# Substitutions in a nanobody against bacterial aspartate 1-decarboxylase

The starting design was a 125-residue nanobody (VHH) that sat with all three CDR loops against strands and adjoining loops of bacterial aspartate 1-decarboxylase. All structures and binding effects described here are model predictions, and experiments might show otherwise.

Target sequence: MLRQFLMAKIHGGTVTRCDLNYEGSCGLGEELLQASGIRPLEKVLVLNVSTGNRLETYAIRSATRGEIALNGAAARYASPGDKVIIIAFAILSDSEIATHRARILILNDRNQIKSAKLQRVSAR

Starting nanobody: QVQLVESGGGSVQAGGSLRLSCAASGQTGDVVVVGWFRQAPGKEREGVAALLLLNSGPYYADSVKGRFTVSLDNAKNTVYLQMNSLKPEDTALYYCAAAEEMIEERVFALDYDYWGQGTQVTVSA

The two are predicted to dock like this:
Amino acid sequence: MLRQFLMAKIHGGTVTRCDLNYEGSCGLGEELLQASGIRPLEKVLVLNVSTGNRLETYAIRSATRGEIALNGAAARYASPGDKVIIIAFAILSDSEIATHRARILILNDRNQIKSAKLQRVSAR
Amino acid sequence: QVQLVESGGGSVQAGGSLRLSCAASGQTGDVVVVGWFRQAPGKEREGVAALLLLNSGPYYADSVKGRFTVSLDNAKNTVYLQMNSLKPEDTALYYCAAAEEMIEERVFALDYDYWGQGTQVTVSA
Repeated sequence: MLRQFLMAKIHGGTVTRCDLNYEGSCGLGEELLQASGIRPLEKVLVLNVSTGNRLETYAIRSATRGEIALNGAAARYASPGDKVIIIAFAILSDSEIATHRARILILNDRNQIKSAKLQRVSAR
Repeated sequence: QVQLVESGGGSVQAGGSLRLSCAASGQTGDVVVVGWFRQAPGKEREGVAALLLLNSGPYYADSVKGRFTVSLDNAKNTVYLQMNSLKPEDTALYYCAAAEEMIEERVFALDYDYWGQGTQVTVSA
């Protein structure tokens, strides 16, 4: 049986750029990709805390440190300065659940990693 | 629970080198940071080096930058502290510590969850 679980949550991100003329994507700086384990082209959910909007898109690598960009059609869901939560999910077999660790990152106002921890799937 | 065991301490003359090991066992999968600390007789414990396991950029105290290097061997669950160009003021009991939550601006002031018993390093003039 395959089940979907949280893989990574980036909490407290600030949108730095919205580019309507670029391909639809969520641009993330290299340090955010590395720490979250999110890979380019991976599906992400972007929750806009400022507006209540949410969208599904894919991640791309941004060369700009601290960038969280919403590009193409995704740019209509946010303005620079909006606060977002970026979430990725993993699809796990039953044998993978016990060793799974979700990566929980909290950012400061400059999109630097303020804190990090790993969270297990709890046994009930 | 995580158990940490330091080794590699000893006596060396100034200018020499030592490599400390911190072997981890138990439920190490939740650890996100490993730090090295030291305490000289009559002094407060101080941070020396830290390795952030999710974002692999190490941190060093100013007094050891350029002389000490922290590294990880994932296969052995072991963190190393390579200490070069040792000075008498490096004489201390060296501790390895691990935490399940990292707060970047306080990496050496963090309340670490697990501590080793320490290994003595003595540097003679």

Residues are numbered sequentially along each chain, not by an antibody scheme. In CDR1, D30 formed salt bridges with target R101 and R120, and V32 lay against target K117 and L118. CDR2 contributed L54, which met target R103 and L118. In CDR3, E101 rested on target K117, while M102 and E104 made backbone-to-backbone hydrogen bonds with target strand residues A116 and K114, respectively.

## V32->D

Binder V32, which lay against target K117 and L118, was replaced by aspartate. The variant came out far behind the starting design in the prediction. It could not be placed reliably on the target, possibly because a charged group was poorly suited to the hydrocarbon surface that valine had covered.

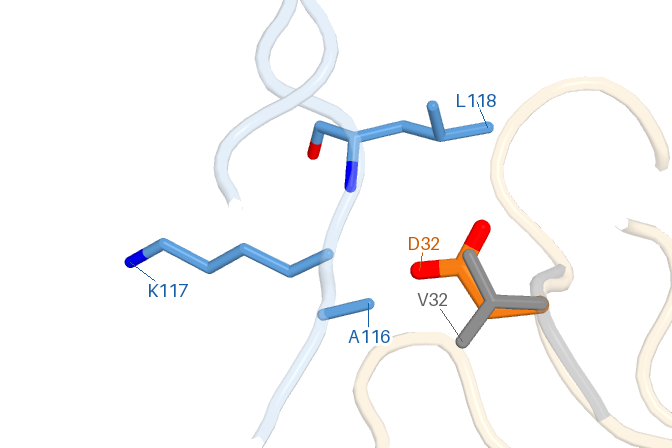
V32->D laid onto the earlier pose near target A116, K117 and L118, with the old side chain gray, the new one orange and target residues blue. The close-ups each come from a single predicted structure, whose polar contacts are dashed; the description keeps to bonds found in a majority of the models.

## V32->A

Alanine was substituted for the same valine beside target K117 and L118. In the prediction, this variant fell behind the starting design. Its position on the target was also uncertain. Alanine is nonpolar but smaller, which suggests that the bulk of valine mattered.

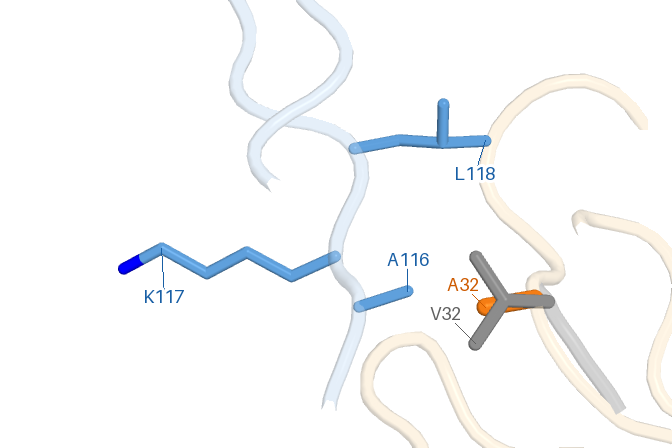
V32->A beside target A116, K117 and L118.

## I103->T

In CDR3, I103 only grazed target K114 and S115 before it was changed to threonine. The prediction put the variant behind the starting design. No dependable pose emerged, and the faint original contacts did not explain the loss.

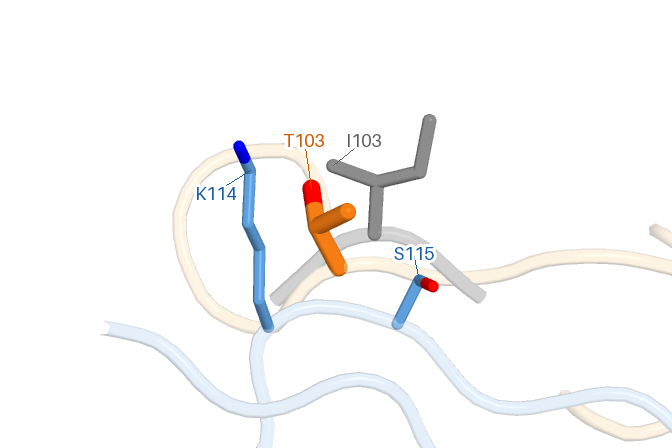
I103->T with target K114 and S115.

## E101->D

Binder E101, resting on target K117, was shortened to aspartate. This left the variant far behind the starting design in the prediction. Its binding mode was unresolved. Since the charge was unchanged, the extra reach of glutamate may have been important.

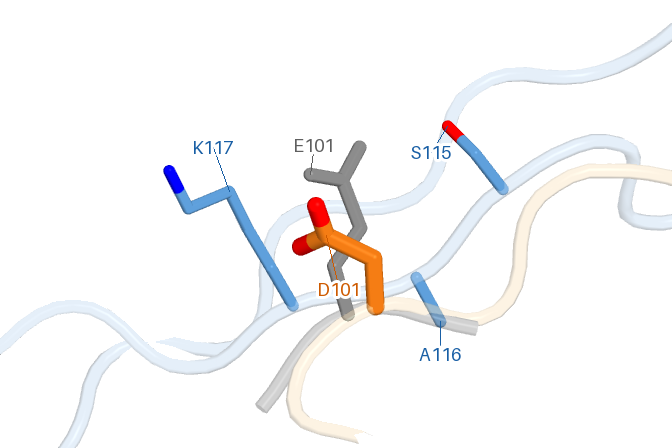
E101->D near target S115, A116 and K117.

## L54->V

Valine replaced L54 of CDR2, which contacted target R103 and L118. The variant finished far behind in the prediction, so the starting design remained the running best. The nanobody had no well-defined placement, perhaps because the shorter, beta-branched side chain could not reach the same surface.

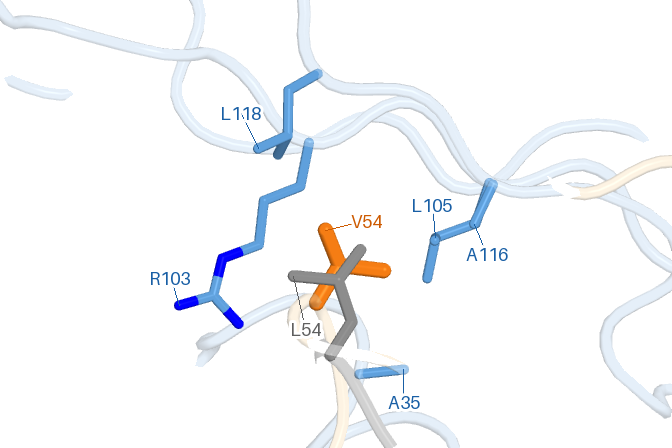
L54->V among target A35, R103, L105, A116 and L118.

## M102->F

Binder M102, whose backbone was hydrogen-bonded to that of target A116, became phenylalanine. The variant came out ahead in the prediction and became the running best.

F102 kept the backbone bond and also packed against target I113, S115 and A116. Elsewhere, binder L52 gained contact with target I113, while binder L54 and E101 lost their contacts with target L118 and K117, respectively. The aromatic ring probably covered the strand well enough to outweigh those losses.

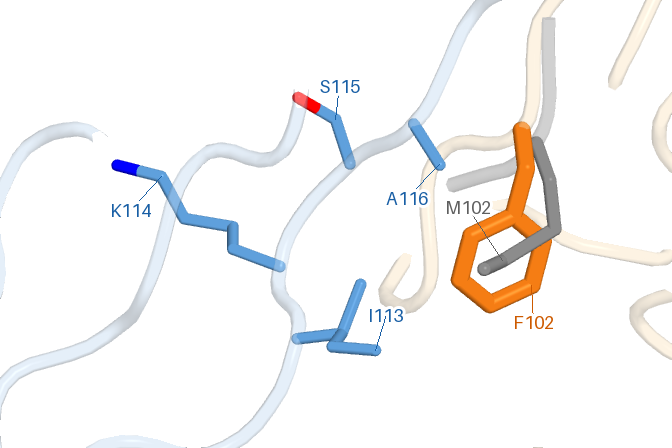
M102->F alongside target I113, K114, S115 and A116.

## V32->K

With F102 carried forward, lysine replaced binder V32 at its contact with target K117 and L118. The prediction placed this variant far behind the running best.

The nanobody shifted, bringing K32 against target A35 and near the like-charged target R103. Binder D30 and E100 formed new salt bridges with target R103 and R101, respectively, and the L54 backbone bonded to target R65. However, D30 no longer packed against target R101 and R120, and L52 left target I113. Together with the aspartate and alanine results, this suggested that position 32 needed a nonpolar side chain of moderate size.

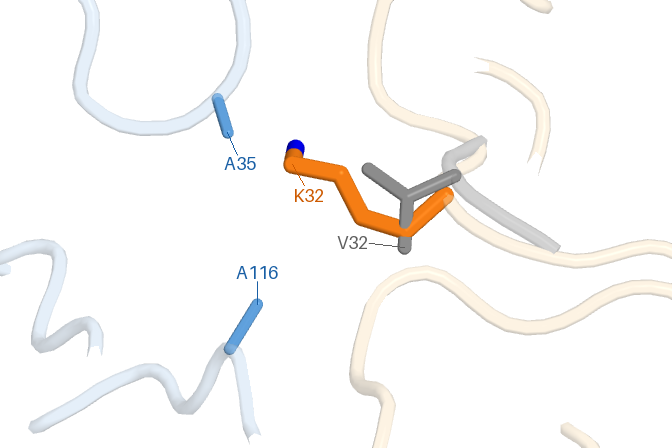
V32->K near target A35 and A116, with the old binder laid onto the new pose.

## L52->E

L52 in CDR2, which leaned on target I113, was changed to glutamate. The variant trailed far behind the running best in the prediction. E52 merely brushed target A116. The likely cost was the exchange of a hydrophobic contact for a carboxylate with no evident partner.

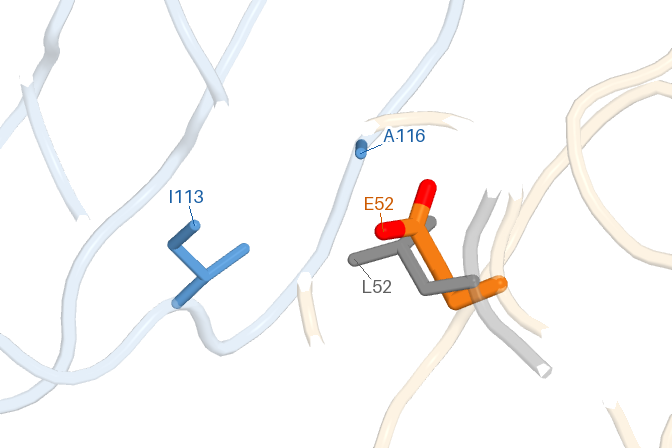
L52->E with target I113 and A116.

## G29->L

Leucine was introduced at G29 of CDR1, which had only marginal contact with target R101 and L118. The variant came out about level in the prediction and was not carried forward. L29 lay against target T99 and R101, but binder D30 lost its packing with target R120, so gain and loss may have cancelled.

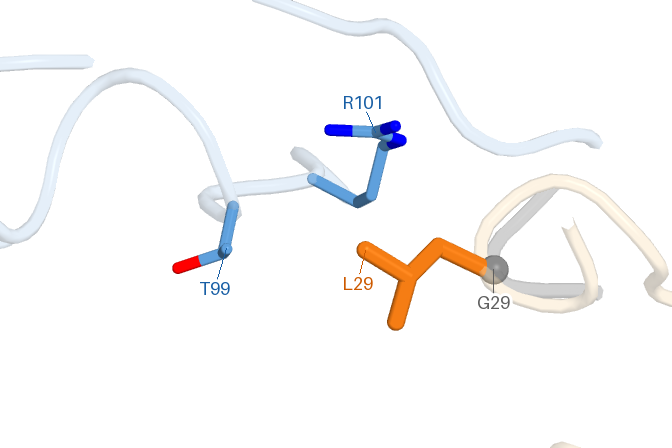
G29->L beside target T99 and R101.

## S56->L

Binder S56, a CDR2 residue hydrogen-bonded to target E31, became leucine. In the prediction it came out behind the running best. L56 contacted target E31, A35 and I113, but the hydrogen bond was gone, and binder L52 and F102 both lost contact with I113. The larger side chain may have displaced better-placed neighbours.

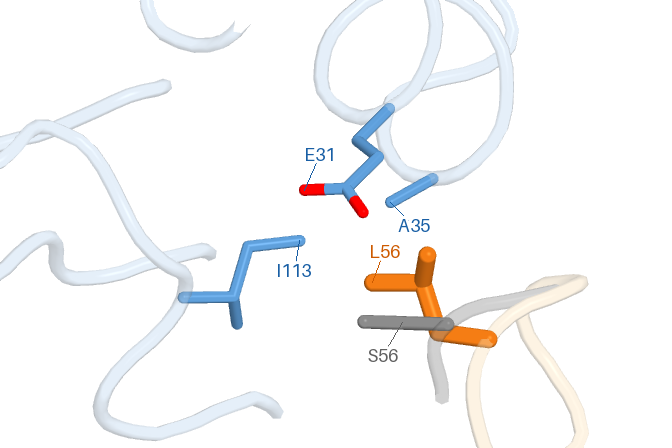
S56->L near target E31, A35 and I113.

## E104->L

Leucine replaced binder E104, which packed against target K114 and shared a backbone hydrogen bond with it. The prediction put this variant ahead, making M102->F + E104->L the running best.

L104 preserved both interactions. Binder N55 gained contact with target Q34, while D30 lost its packing against target R101. Glutamate had formed no salt bridge with K114, so leucine may simply have been a better match for the hydrocarbon stem of that lysine.

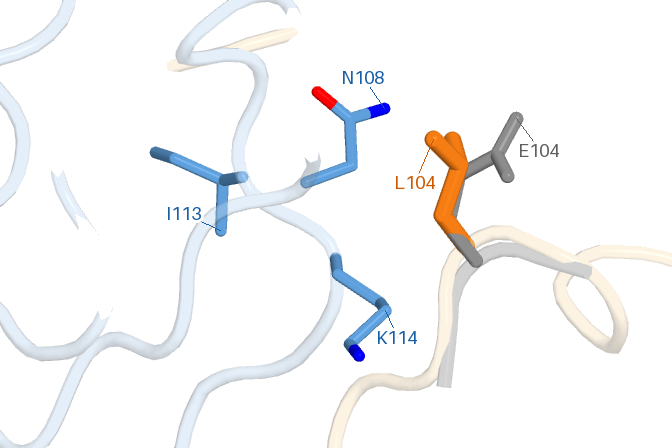
E104->L with target N108, I113 and K114.

## G57->R

G57 of CDR2, which had no consistent contact with the target, was replaced by arginine. This variant moved ahead in the prediction, and R57 joined F102 and L104 in the running best.

R57 lay near target R65, a pairing of like charges that did not explain the gain. Binder N55, however, acquired a hydrogen bond to the backbone of target E31. Replacing a flexible glycine may have helped indirectly by settling the loop.

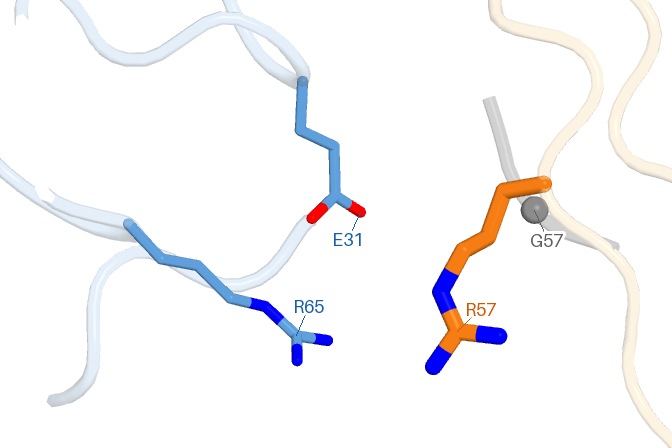
G57->R near target E31 and R65.

## L104->P

Binder L104, which met target K114 through both packing and a backbone hydrogen bond, was changed to proline. The variant dropped far behind the running best in the prediction.

P104 touched target I113 and K114, but the backbone bond disappeared. Also lost were the contacts of binder L52 with target I113 and binder F102 with target S115, along with the bond from N55 to target E31. Unlike glutamate and leucine, proline lacks a backbone NH and restricts the chain, which probably disrupted pairing with the target strand.

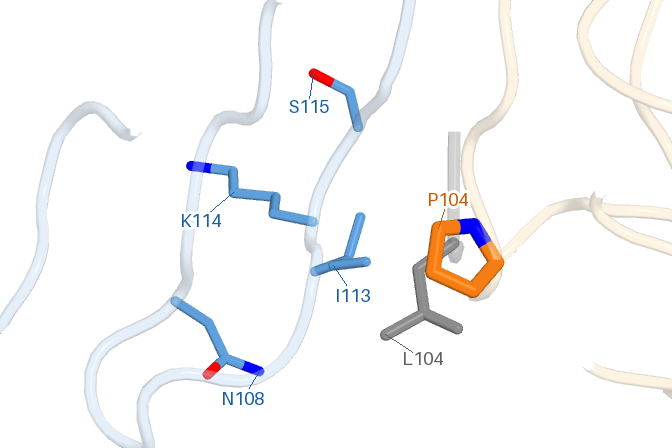
L104->P beside target N108, I113, K114 and S115.

## D30->S

Serine replaced binder D30, the salt-bridge partner of target R101 and R120. The prediction showed little difference from the running best, and D30 was retained. S30 formed a hydrogen bond with target R101, suggesting that a neutral polar contact could serve about as well as the salt bridges.

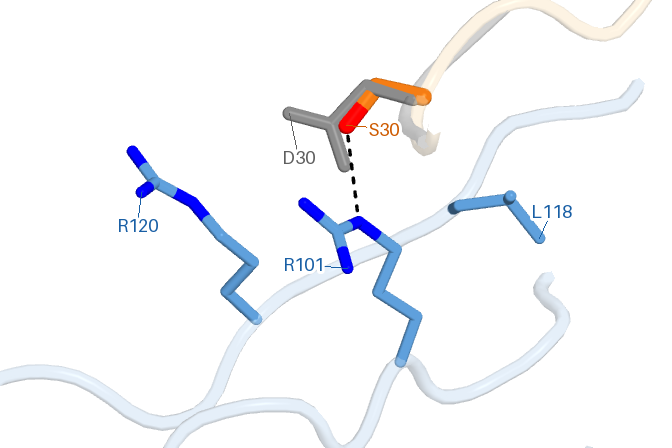
D30->S with target R101, L118 and R120.

## N55->S

Binder N55, which bonded to the backbone of target E31 and lay against Q34 and A35, was changed to serine. The variant ran roughly even with the running best in the prediction and was not adopted. S55 kept only the A35 contact. New contacts of binder L54 with target L118 and binder R57 with target E31 may have compensated.

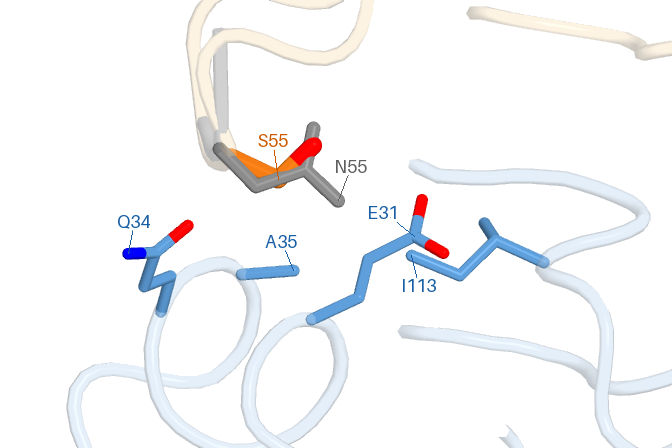
N55->S near target E31, Q34, A35 and I113.

## M102->F + E104->L + G57->R

The best design overall carried M102->F + E104->L + G57->R. It came out far ahead of the starting design in the prediction, with a confidently modelled interface.

Final nanobody: QVQLVESGGGSVQAGGSLRLSCAASGQTGDVVVVGWFRQAPGKEREGVAALLLLNSRPYYADSVKGRFTVSLDNAKNTVYLQMNSLKPEDTALYYCAAAEEFILERVFALDYDYWGQGTQVTVSA

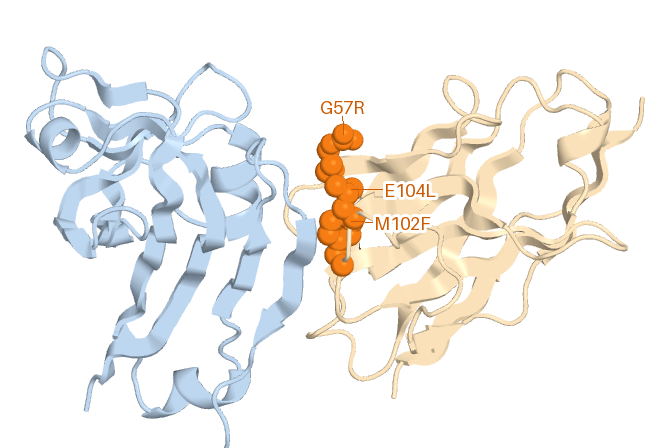
The final complex, with the target pale blue, the binder pale orange and the side chains changed by M102->F + E104->L + G57->R as orange spheres.

## What the target favored in a binder

The predictions favored a CDR3 that paired its backbone with target K114 and A116 and covered that strand with an aromatic side chain at binder position 102 and leucine at 104. Nonpolar binder residues supported it: V32 against target K117 and L118, L52 against I113, and L54 against A35 and R103. Binder positions 30 and 55 were more permissive, each accepting serine. Arginine was preferred to glycine at 57, possibly for its effect on the loop.

The predictions disfavored either charge at binder position 32, glutamate at 52, smaller side chains at 32, 54, 101 and 103, and leucine in place of the hydrogen-bonding S56. They favored added hydrophobic surface along the target strand as long as the backbone pairing survived, which argued against proline at 104.